Client: The target is a rhodanese-like domain-containing protein from Lachnoclostridium edouardi: MMAYPTITMAYLDMWLERGENMQVIDLRNRESYMQGHFYGAINIPFEELEERIKELPINKILIFYCSRGSKSMLACNRLSRSGYQVVNVANGFHLYRGKYTATGL

The starting antibody Fv, numbered sequentially along each chain, is: VH: EVQLVESGGGLVQPGGSLRLSCAASGFTISKYVMHWVRQAPGKGLEWVASIRPSHDITSYADSVKGRFTISADTSKNTAYLQMNSLRAEDTAVYYCARDPTRFTIENLIPGYFHYWGQGTLVTVSS VL: DIQMTQSPSSLSASVGDRVTITCRASQSIGNNLAWYQQKPGKAPKLLIYSASTLQSGVPSRFSGSRSGTDFTLTISSLQPEDFATYYCQQSGKDDTFTFGQGTKVEIK

Structure prediction before any mutation:
């Protein structure tokens, strides 16, 4: 019965501006991440998430996005069952029109 | 009802070792981050170590890195603090603590110590 | 590492006084600051989280605020049960959870 919030990328801009204790995780492939991602996001492609779980910070709100929203929902489903505080971004990064983008690593 | 009960404190000589236990009830520790916070007699609070048991993710204060190890046994719903190479300045009451129960879009609340045990005293003295 | 500098270290006040306690973070931590109350022989009690949000069951005379890296706990009208030591604690950086040194509020 534990649900996780789903937000849009615009709401994420607001959390960044408030300095919320969060870590944004980009689940897309490396090429997509390097071409543009949300400011401060780290790249853990969805297929690598289970193997790279120890890279996650111990006690931050974890915010997942992918290209269109399906993989981020799967990640949130899995991690919420392990007690992580997770947030799903609906519709993924491809709809992002805000100012908080970065390129490269 | 959430309860945290620390045990394992006692008198130990410098250079010695001690293992503290934090037995949890009313919740499942694998769904939370567990913490150790200490307080030397007459002094303030000092965070020591934290663990997310579900994936054994840990963090330590600089003052204890390399000497202390936090761990958890989810089958016993218990967190542990293994303290090695003990020094006089490690003398303190050691508290176990847990993060808040939930968060909302309006209140993102990681890393605050809502539930505390009553503490167990460790005395390091020759 | 983030250092939390809390001031004053102690203060004397009378019932009914307005009390202000401050913490300064050595670098930006956003709103990721909590305030605790501790009475002798007891575990600390969470009062305020996210800089300004009151924990459930905490009286409304307690409030918190932030200006940049400066954080303030205010008790608008001190009550007899408020004589205690108060601590701030950050959780906004480096997966660490550092406390200020504490402020002891004593009866004048």
């Amino acid at each position: 019965m534990m649900a996780y919030p789903t937000i849009t990328m615009a709401y994420l801009d607001m959390w960044l501006e408030r300095g919320e204790n969060m870590q944004v995780i980009d689940l897309r492939n490396r090429e997509s991440y390097m071409q543009g991602h949300f400011y401060g996001a780290i790249n853990i492609p969805f297929e690598e998430l289970e193997e790279r779980i120890k890279e996650l910070p111990i006690n931050k709100i974890l915010i997942f996005y992918c290209s269109r929203g399906s993989k981020s929902m799967l990640a949130c489903n899995r991690l919420s069952r392990s007690g992580y505080q997770v947030v799903n971004v609906a519709n993924g990064f491809h709809l992002y029109r805000g100012k908080y983008t970065a390129t490269g690593l | 009802e959430v309860q945290l009960v620390e045990s394992g404190g006692g008198l130990v000589q410098p250079g010695g070792s001690l293992r503290l236990s934090c037995a949890a009830s009313g919740f499942t520790i694998s769904k939370y981050v567990m913490h150790w916070v200490r307080q030397a007699p007459g002094k303030g609070l000092e965070w020591v170590a934290s663990i997310r048991p579900s994936h054994d993710i840990t963090s330590y204060a600089d003052s204890v890195k390399g000497r202390f190890t936090i761990s958890a046994d989810t089958s016993k719903n218990t967190a542990y603090l293994q303290m090695n190479s003990l020094r006089a300045e490690d003398t303190a009451v050691y508290y176990c603590a847990r993060d808040p129960t939930r968060f909302t879009i309006e209140n993102l609340i990681p890393g605050y110590f809502h539930y505390w045990g009553q503490g167990t005293l460790v005395t390091v003295s020759s | 590492d983030i250092q939390m500098t809390q001031s004053p270290s102690s203060l004397s006040a009378s019932v009914g006084d307005r009390v202000t306690i401050t913490c300064r973070a050595s670098q930006s931590i956003g709103n990721n600051l909590a305030w605790y109350q501790q009475k002798p022989g007891k575990a600390p009690k969470l009062l305020i989280y996210s800089a300004s949000t009151l924990q459930s069951g905490v009286p409304s005379r307690f409030s918190g605020s932030r200006s940049g890296t400066d954080f303030t706990l205010t008790i608008s009208s001190l009550q007899p049960e408020d004589f205690a030591t108060y601590y701030c604690q950050q959780s906004g950086k480096d997966d660490t959870f550092t406390f200020g040194q504490g402020t002891k509020v004593e009866i004048k």

Consultant: All structures and binding effects here are computed estimates that only experiments could confirm.

Client: Round one is H:p.Arg52Leu. In heavy-chain CDR-H2, the arginine hydrogen-bonds to the backbone of the target's Ile58 and Gly83 and lies against Tyr84. What happens?

Consultant: The modelled interface deteriorates sharply, and no reliable pose emerges. Leucine probably lacks the reach and hydrogen-bond donors this spot needs.

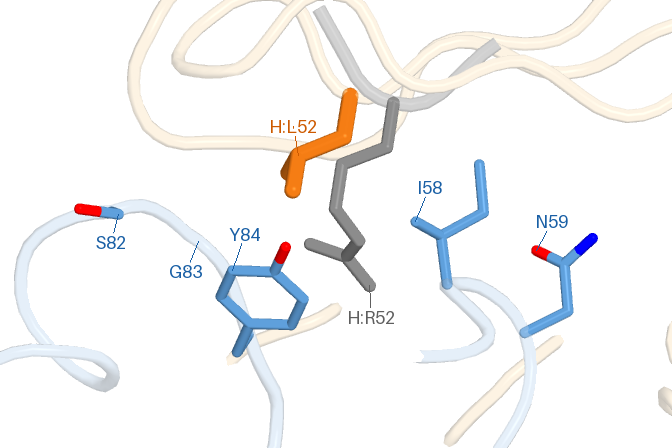
H:p.Arg52Leu near target Ile58, Gly83 and Tyr84, with the old side chain gray, the new one orange and target residues blue. These views use one predicted model apiece and draw its polar contacts as dashes; some don't hold up in repeat predictions, and the text doesn't count them.

Client: And H:p.Arg52Lys, replacing the same arginine?

Consultant: It is predicted to be strongly deleterious, again leaving the pose uncertain. Positive charge alone seems insufficient: arginine's flat guanidinium group may matter for lying against Tyr84 and reaching backbone carbonyls.

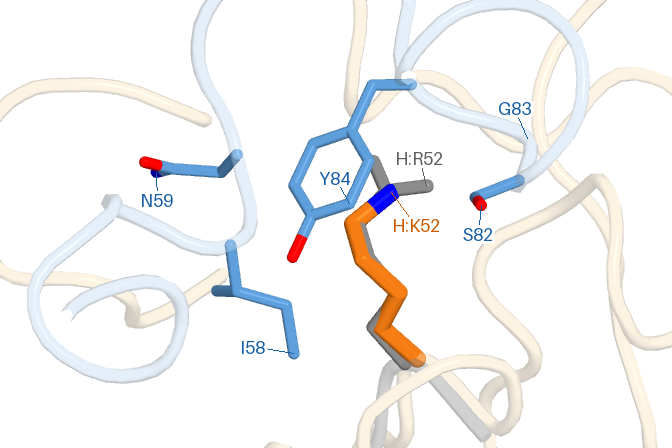
H:p.Arg52Lys near target Ile58, Gly83 and Tyr84.

Client: What about H:p.Ile57Arg/H:p.Gly111Thr? H:Ile57 rests on target Lys54, Ile58 and Tyr84, while H:Gly111 in CDR-H3 grazes Asn59.

Consultant: The pair is predicted to diminish binding. H:Arg57 hydrogen-bonds to the Lys54 and Leu56 backbone and keeps Ile58, but leaves Tyr84. H:Thr111 meets Asn59, while H:Pro110 loses its packing on Asn59, Lys60 and Ile61. Either loss could outweigh the new bonds.

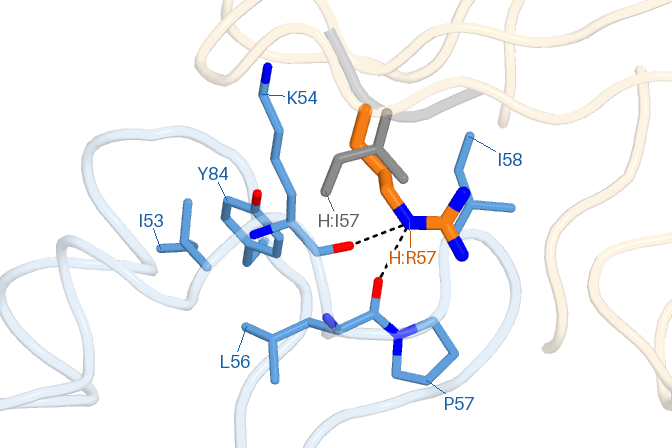
H:p.Ile57Arg near target Lys54, Leu56, Ile58 and Tyr84.

Client: On the light chain, how does L:p.Asn32Ser/L:p.Ser91Val fare? L:Asn32 in CDR-L1 skims target Gly19 and Asn21; the L:Ser91 backbone in CDR-L3 hydrogen-bonds to Asn21.

Consultant: The modelled interface improves, making this the best design so far. L:Ser32 settles against Asn21 and L:Val91 keeps the backbone bond, although H:Pro110 stops packing on Asn59. The smaller serine may fit Asn21 better, but the mutations' effects cannot be separated.

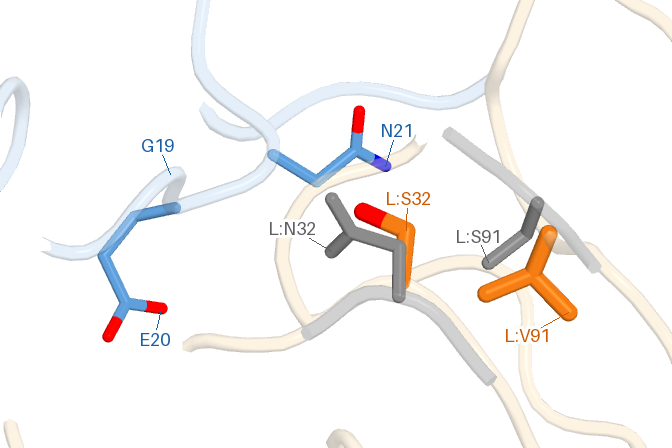
L:p.Asn32Ser/L:p.Ser91Val near target Gly19, Glu20 and Asn21.

Client: Next is H:p.Ile109Leu/H:p.Pro110Tyr, in CDR-H3. The isoleucine brushes target Ile61 and Gln85, and the proline brushes Asn21, Asn59 and Ile61.

Consultant: This is predicted to be neutral and is not kept. H:Tyr110 spreads over Asn59, Lys60, Ile61 and Gln85, while H:Leu109 makes no lasting contact. The contacts don't explain why the extra packing brings no gain.

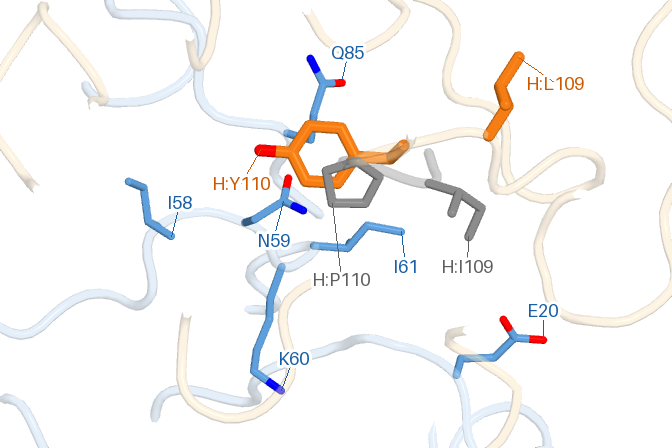
H:p.Ile109Leu/H:p.Pro110Tyr near target Asn59, Lys60, Ile61 and Gln85.

Client: And H:p.Ser50Leu? This CDR-H2 serine only just reaches target Ile58.

Consultant: It is predicted to diminish binding greatly. Leucine packs against Ile58, but H:Val33 loses that contact, and the hydrogen bonds from H:Lys31 to Arg81 and H:His55 to Tyr84 disappear. New contacts form at Ser82, Gly83 and Gln85, suggesting that the added bulk shifts the heavy chain.

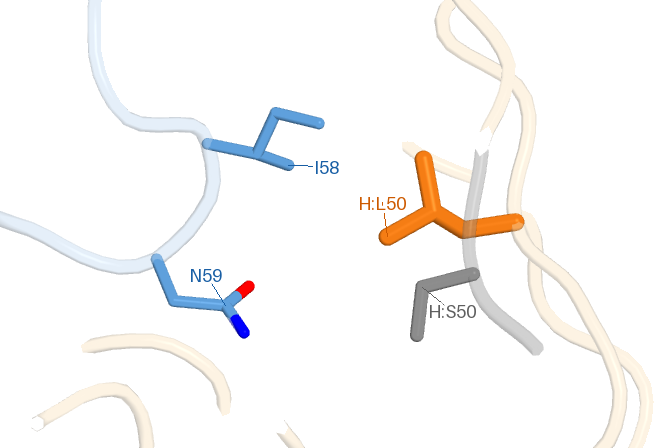
H:p.Ser50Leu near target Ile58 and Asn59.

Client: What does L:p.Gly92Asn do? The glycine's backbone hydrogen-bonds to target Lys60.

Consultant: The predicted effect is neutral, so glycine stays. Asparagine hydrogen-bonds to Lys60 and the Asn59 backbone, perhaps gaining only what it costs to shed water.

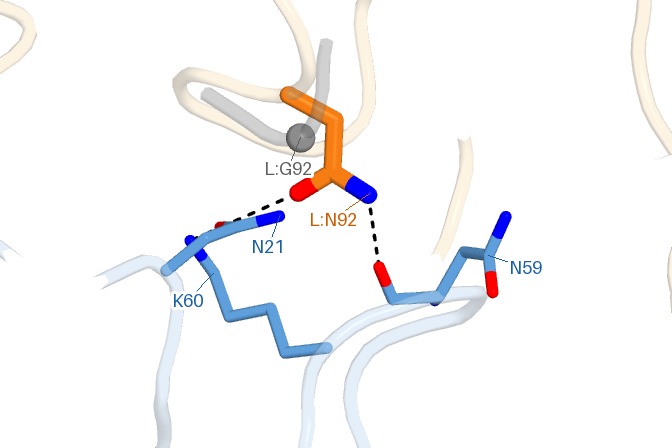
L:p.Gly92Asn near target Asn59 and Lys60.

Client: Suppose the mutation near Ile58 returns with a partner, as H:p.Ser50Leu/L:p.Asn31Arg? L:Asn31 lightly touches target Arg18, Gly19 and Glu20.

Consultant: The modelled interface deteriorates, though less than with the leucine alone. L:Arg31 forms a salt bridge with Glu20, which may partly compensate. H:Leu50 again meets Ile58, with the same apparent shift, and H:Lys31, H:Ser54 and H:His55 lose hydrogen bonds.

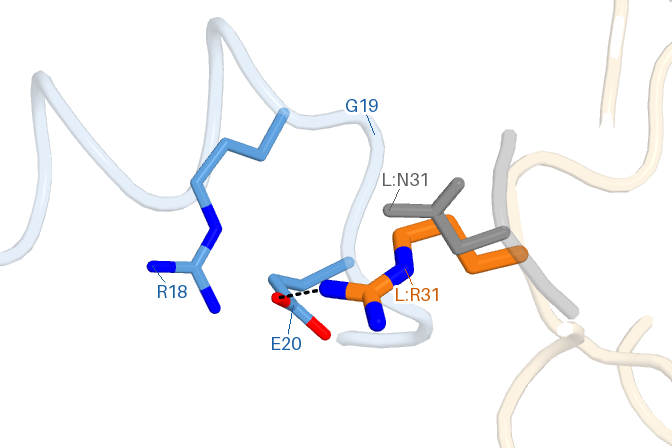
L:p.Asn31Arg near target Arg18, Gly19 and Glu20.

Client: How about L:p.Gly92Ala, at the glycine that bonds to target Lys60?

Consultant: Predicted binding is essentially unchanged, and glycine remains. Alanine makes the same backbone bond, which presumably needs no particular side chain.

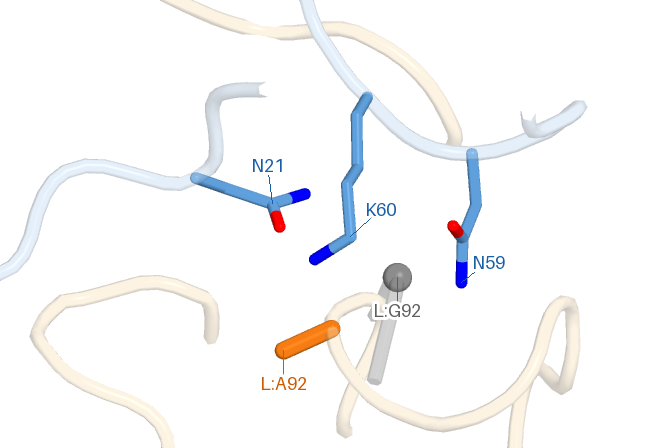
L:p.Gly92Ala near target Asn59 and Lys60.

Client: Round ten is H:p.Ile57Thr/L:p.Gly30Ser. The isoleucine lies on target Lys54, Ile58 and Tyr84; the CDR-L1 glycine grazes Gly19.

Consultant: Together they are predicted to be deleterious. L:Ser30 packs against Gly19, but H:Thr57 hardly reaches the isoleucine's partners. As with arginine here, lost hydrophobic packing is a plausible cause, though neither mutation appears alone.

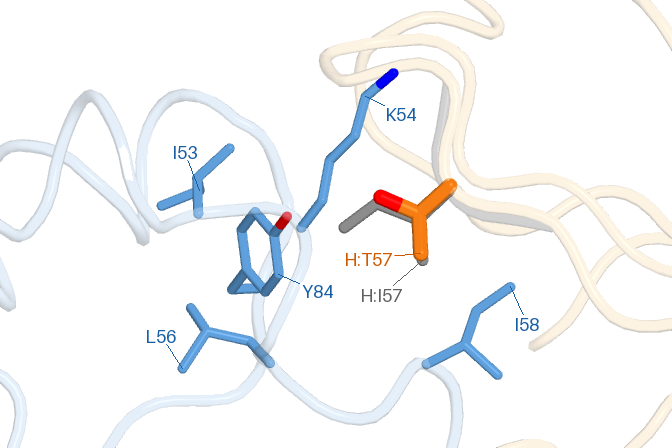
H:p.Ile57Thr near target Lys54, Ile58 and Tyr84.

Client: And H:p.Pro110Ala? The proline has only faint contact with target Asn21, Asn59 and Ile61.

Consultant: It is predicted to boost binding and joins the best design so far. H:Ala110 packs against Lys60 and Ile61, its backbone hydrogen-bonds to Asn21, and the H:Ile109 backbone now bonds to Gln85. Removing the ring frees a backbone NH and may let the loop settle. Tyrosine frees it too, so small size may also matter, though that round also changed H:Ile109.

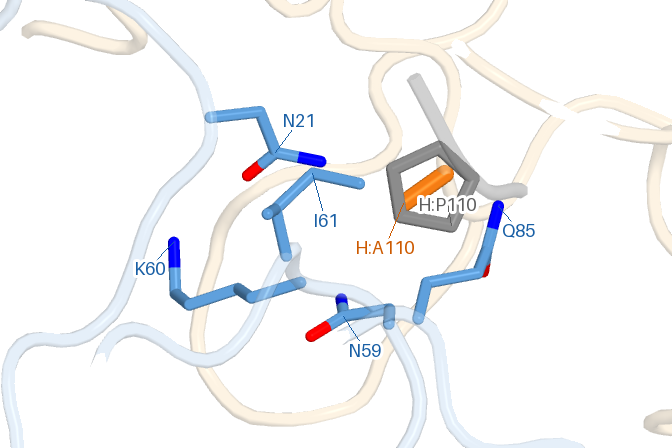
H:p.Pro110Ala near target Asn21, Lys60, Ile61 and Gln85.

Client: What about H:p.Ser30Asn/L:p.Ser32Asn? H:Ser30 in CDR-H1 skims target Ser82, while L:Ser32 touches and hydrogen-bonds to Asn21.

Consultant: The modelled interface deteriorates, so both serines stay. H:Asn30 remains marginal, and the restored L:Asn32 packs against Asn21 and bonds to the Gly19 and Asn21 backbone. That is consistent with a preference for serine at L:32, but the contacts don't explain the decline.

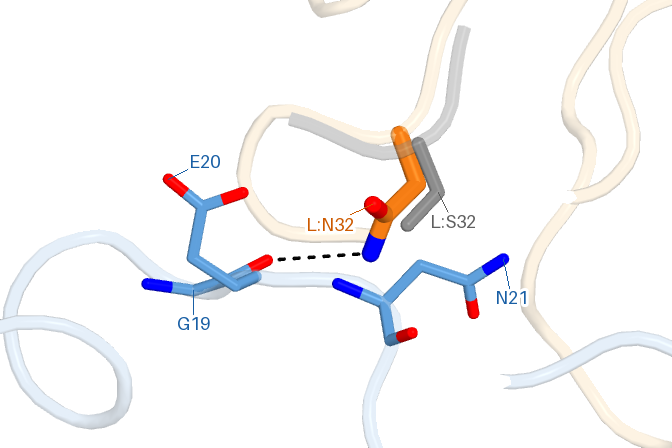
L:p.Ser32Asn near target Gly19, Glu20 and Asn21.

Client: Then comes H:p.Arg52Tyr/H:p.Asp56Gly. The arginine now bonds to the target's Gly83 backbone and rests on Tyr84; the aspartate brushes Lys54.

Consultant: This is predicted to be strongly deleterious, with no dependable pose. Glycine might loosen the loop, but the earlier rounds suggest that losing the arginine is enough.

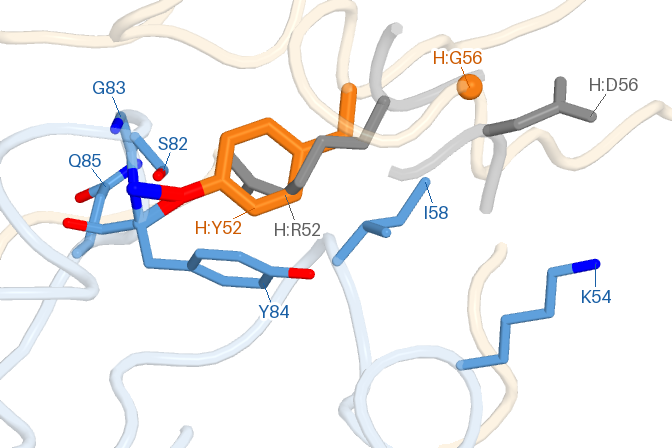
H:p.Arg52Tyr/H:p.Asp56Gly near target Lys54, Gly83 and Tyr84.

Client: How does H:p.Phe103Tyr/L:p.Gly92Phe fare? H:Phe103 in CDR-H3 sits against target Pro5, Ile61, Gln85 and Val87, and L:Gly92 has its backbone bond to Lys60.

Consultant: The pair is predicted to be neutral and is not carried forward. H:Tyr103 trades Val87 for Val86, hydrogen-bonding to its backbone, and L:Phe92 keeps the Lys60 bond. CDR-L3 gains contacts with Asn21, Pro57 and Asn59, while H:Ala110 loses its Asn21 bond. These changes may cancel out.

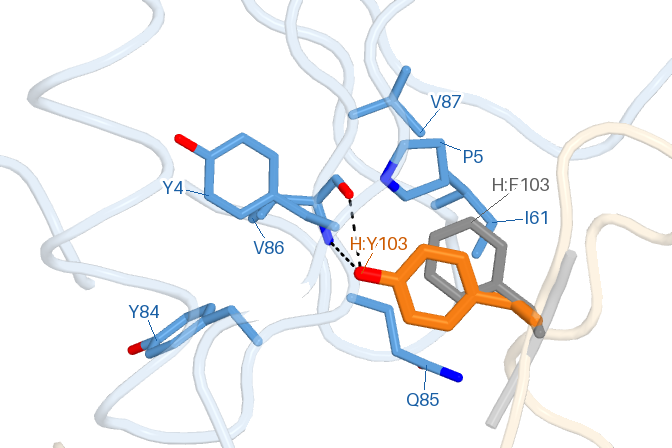
H:p.Phe103Tyr near target Pro5, Ile61, Gln85, Val86 and Val87.

Client: And H:p.Ser54Arg/H:p.Pro100Val? The serine lightly touches target Ser82 and Tyr84, and the CDR-H3 proline grazes Gln85.

Consultant: They are predicted to diminish binding. H:Arg54 leans on Ser82, while H:Val100 has no stable contact. Despite gains at Asn59 and Arg18, H:Lys31, H:Arg52 and H:Ala110 lose hydrogen bonds. Either arginine's bulk or the loss of proline's rigidity could displace the loops.

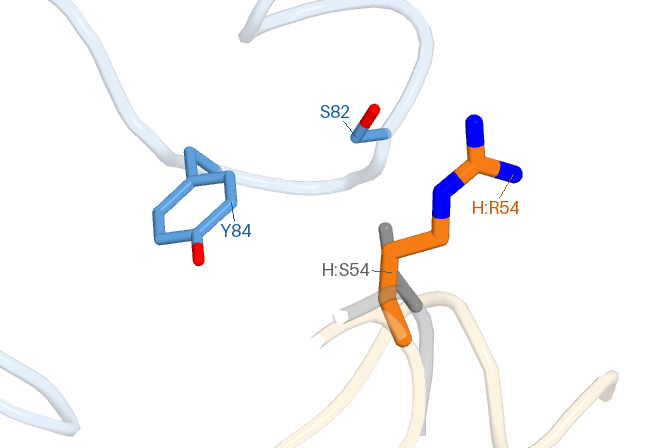
H:p.Ser54Arg near target Ser82 and Tyr84.

Client: What about L:p.Asp94Pro/L:p.Asp95Ser in CDR-L3? L:Asp94 makes no lasting contact; L:Asp95 touches target Ile58 and hydrogen-bonds to its backbone.

Consultant: This is predicted to be beneficial, and both mutations are kept. L:Pro94 packs against Lys60, L:Ser95 preserves the Ile58 contacts, and the backbones of L:Ser95 and L:Lys93 bond to Asn59, although H:Arg52 loses its Gly83 bond. Proline may hold the loop in a suitable shape, or shedding negative charge may ease its approach; neither mutation is isolated.

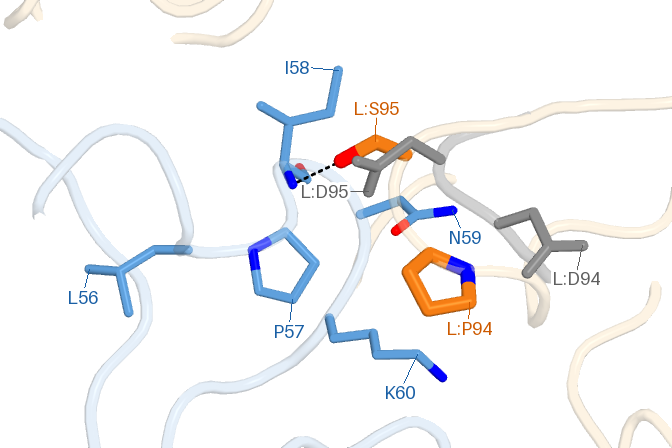
L:p.Asp94Pro/L:p.Asp95Ser near target Ile58, Asn59 and Lys60.

Client: Which design is best overall?

Consultant: That one, carrying H:p.Pro110Ala/L:p.Asn32Ser/L:p.Ser91Val/L:p.Asp94Pro/L:p.Asp95Ser. Its modelled interface is confidently predicted and greatly improved over the start. Its sequence is: VH: EVQLVESGGGLVQPGGSLRLSCAASGFTISKYVMHWVRQAPGKGLEWVASIRPSHDITSYADSVKGRFTISADTSKNTAYLQMNSLRAEDTAVYYCARDPTRFTIENLIAGYFHYWGQGTLVTVSS VL: DIQMTQSPSSLSASVGDRVTITCRASQSIGNSLAWYQQKPGKAPKLLIYSASTLQSGVPSRFSGSRSGTDFTLTISSLQPEDFATYYCQQVGKPSTFTFGQGTKVEIK

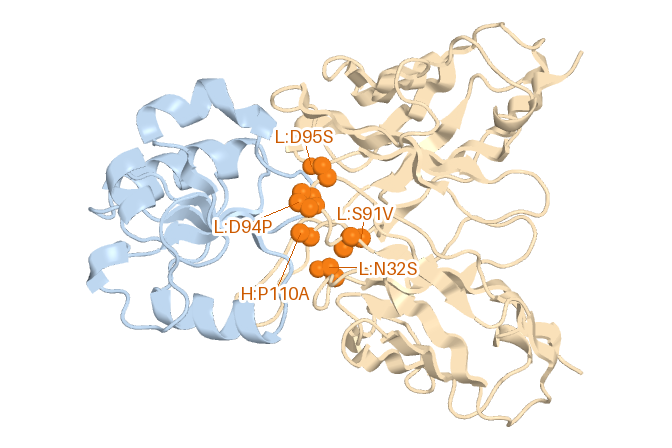
The final complex, with the target pale blue, the binder pale orange and side chains that differ from the start as orange spheres.

Client: So what does this target want from a binder?

Consultant: Around target Ile58 and Tyr84, the predictions favor arginine at H:52, a small residue at H:50 and probably hydrophobic isoleucine at H:57, with H:Val33 and H:His55 in support. H:Phe103, H:Ile105 and H:Leu108 cover a largely hydrophobic patch including Pro5, Tyr11, Trp15 and Ile61, though the latter two positions are untested.

Along target Asn21, Asn59 and Lys60, they favor compact side chains and backbone hydrogen bonds: alanine at H:110, L:Ser32 paired with L:Val91, and L:Pro94 paired with L:Ser95. Position L:92 appears tolerant.

They argue against replacing H:Arg52, even with lysine, against crowding H:50, and against adding contacts at the expense of existing packing and hydrogen bonds.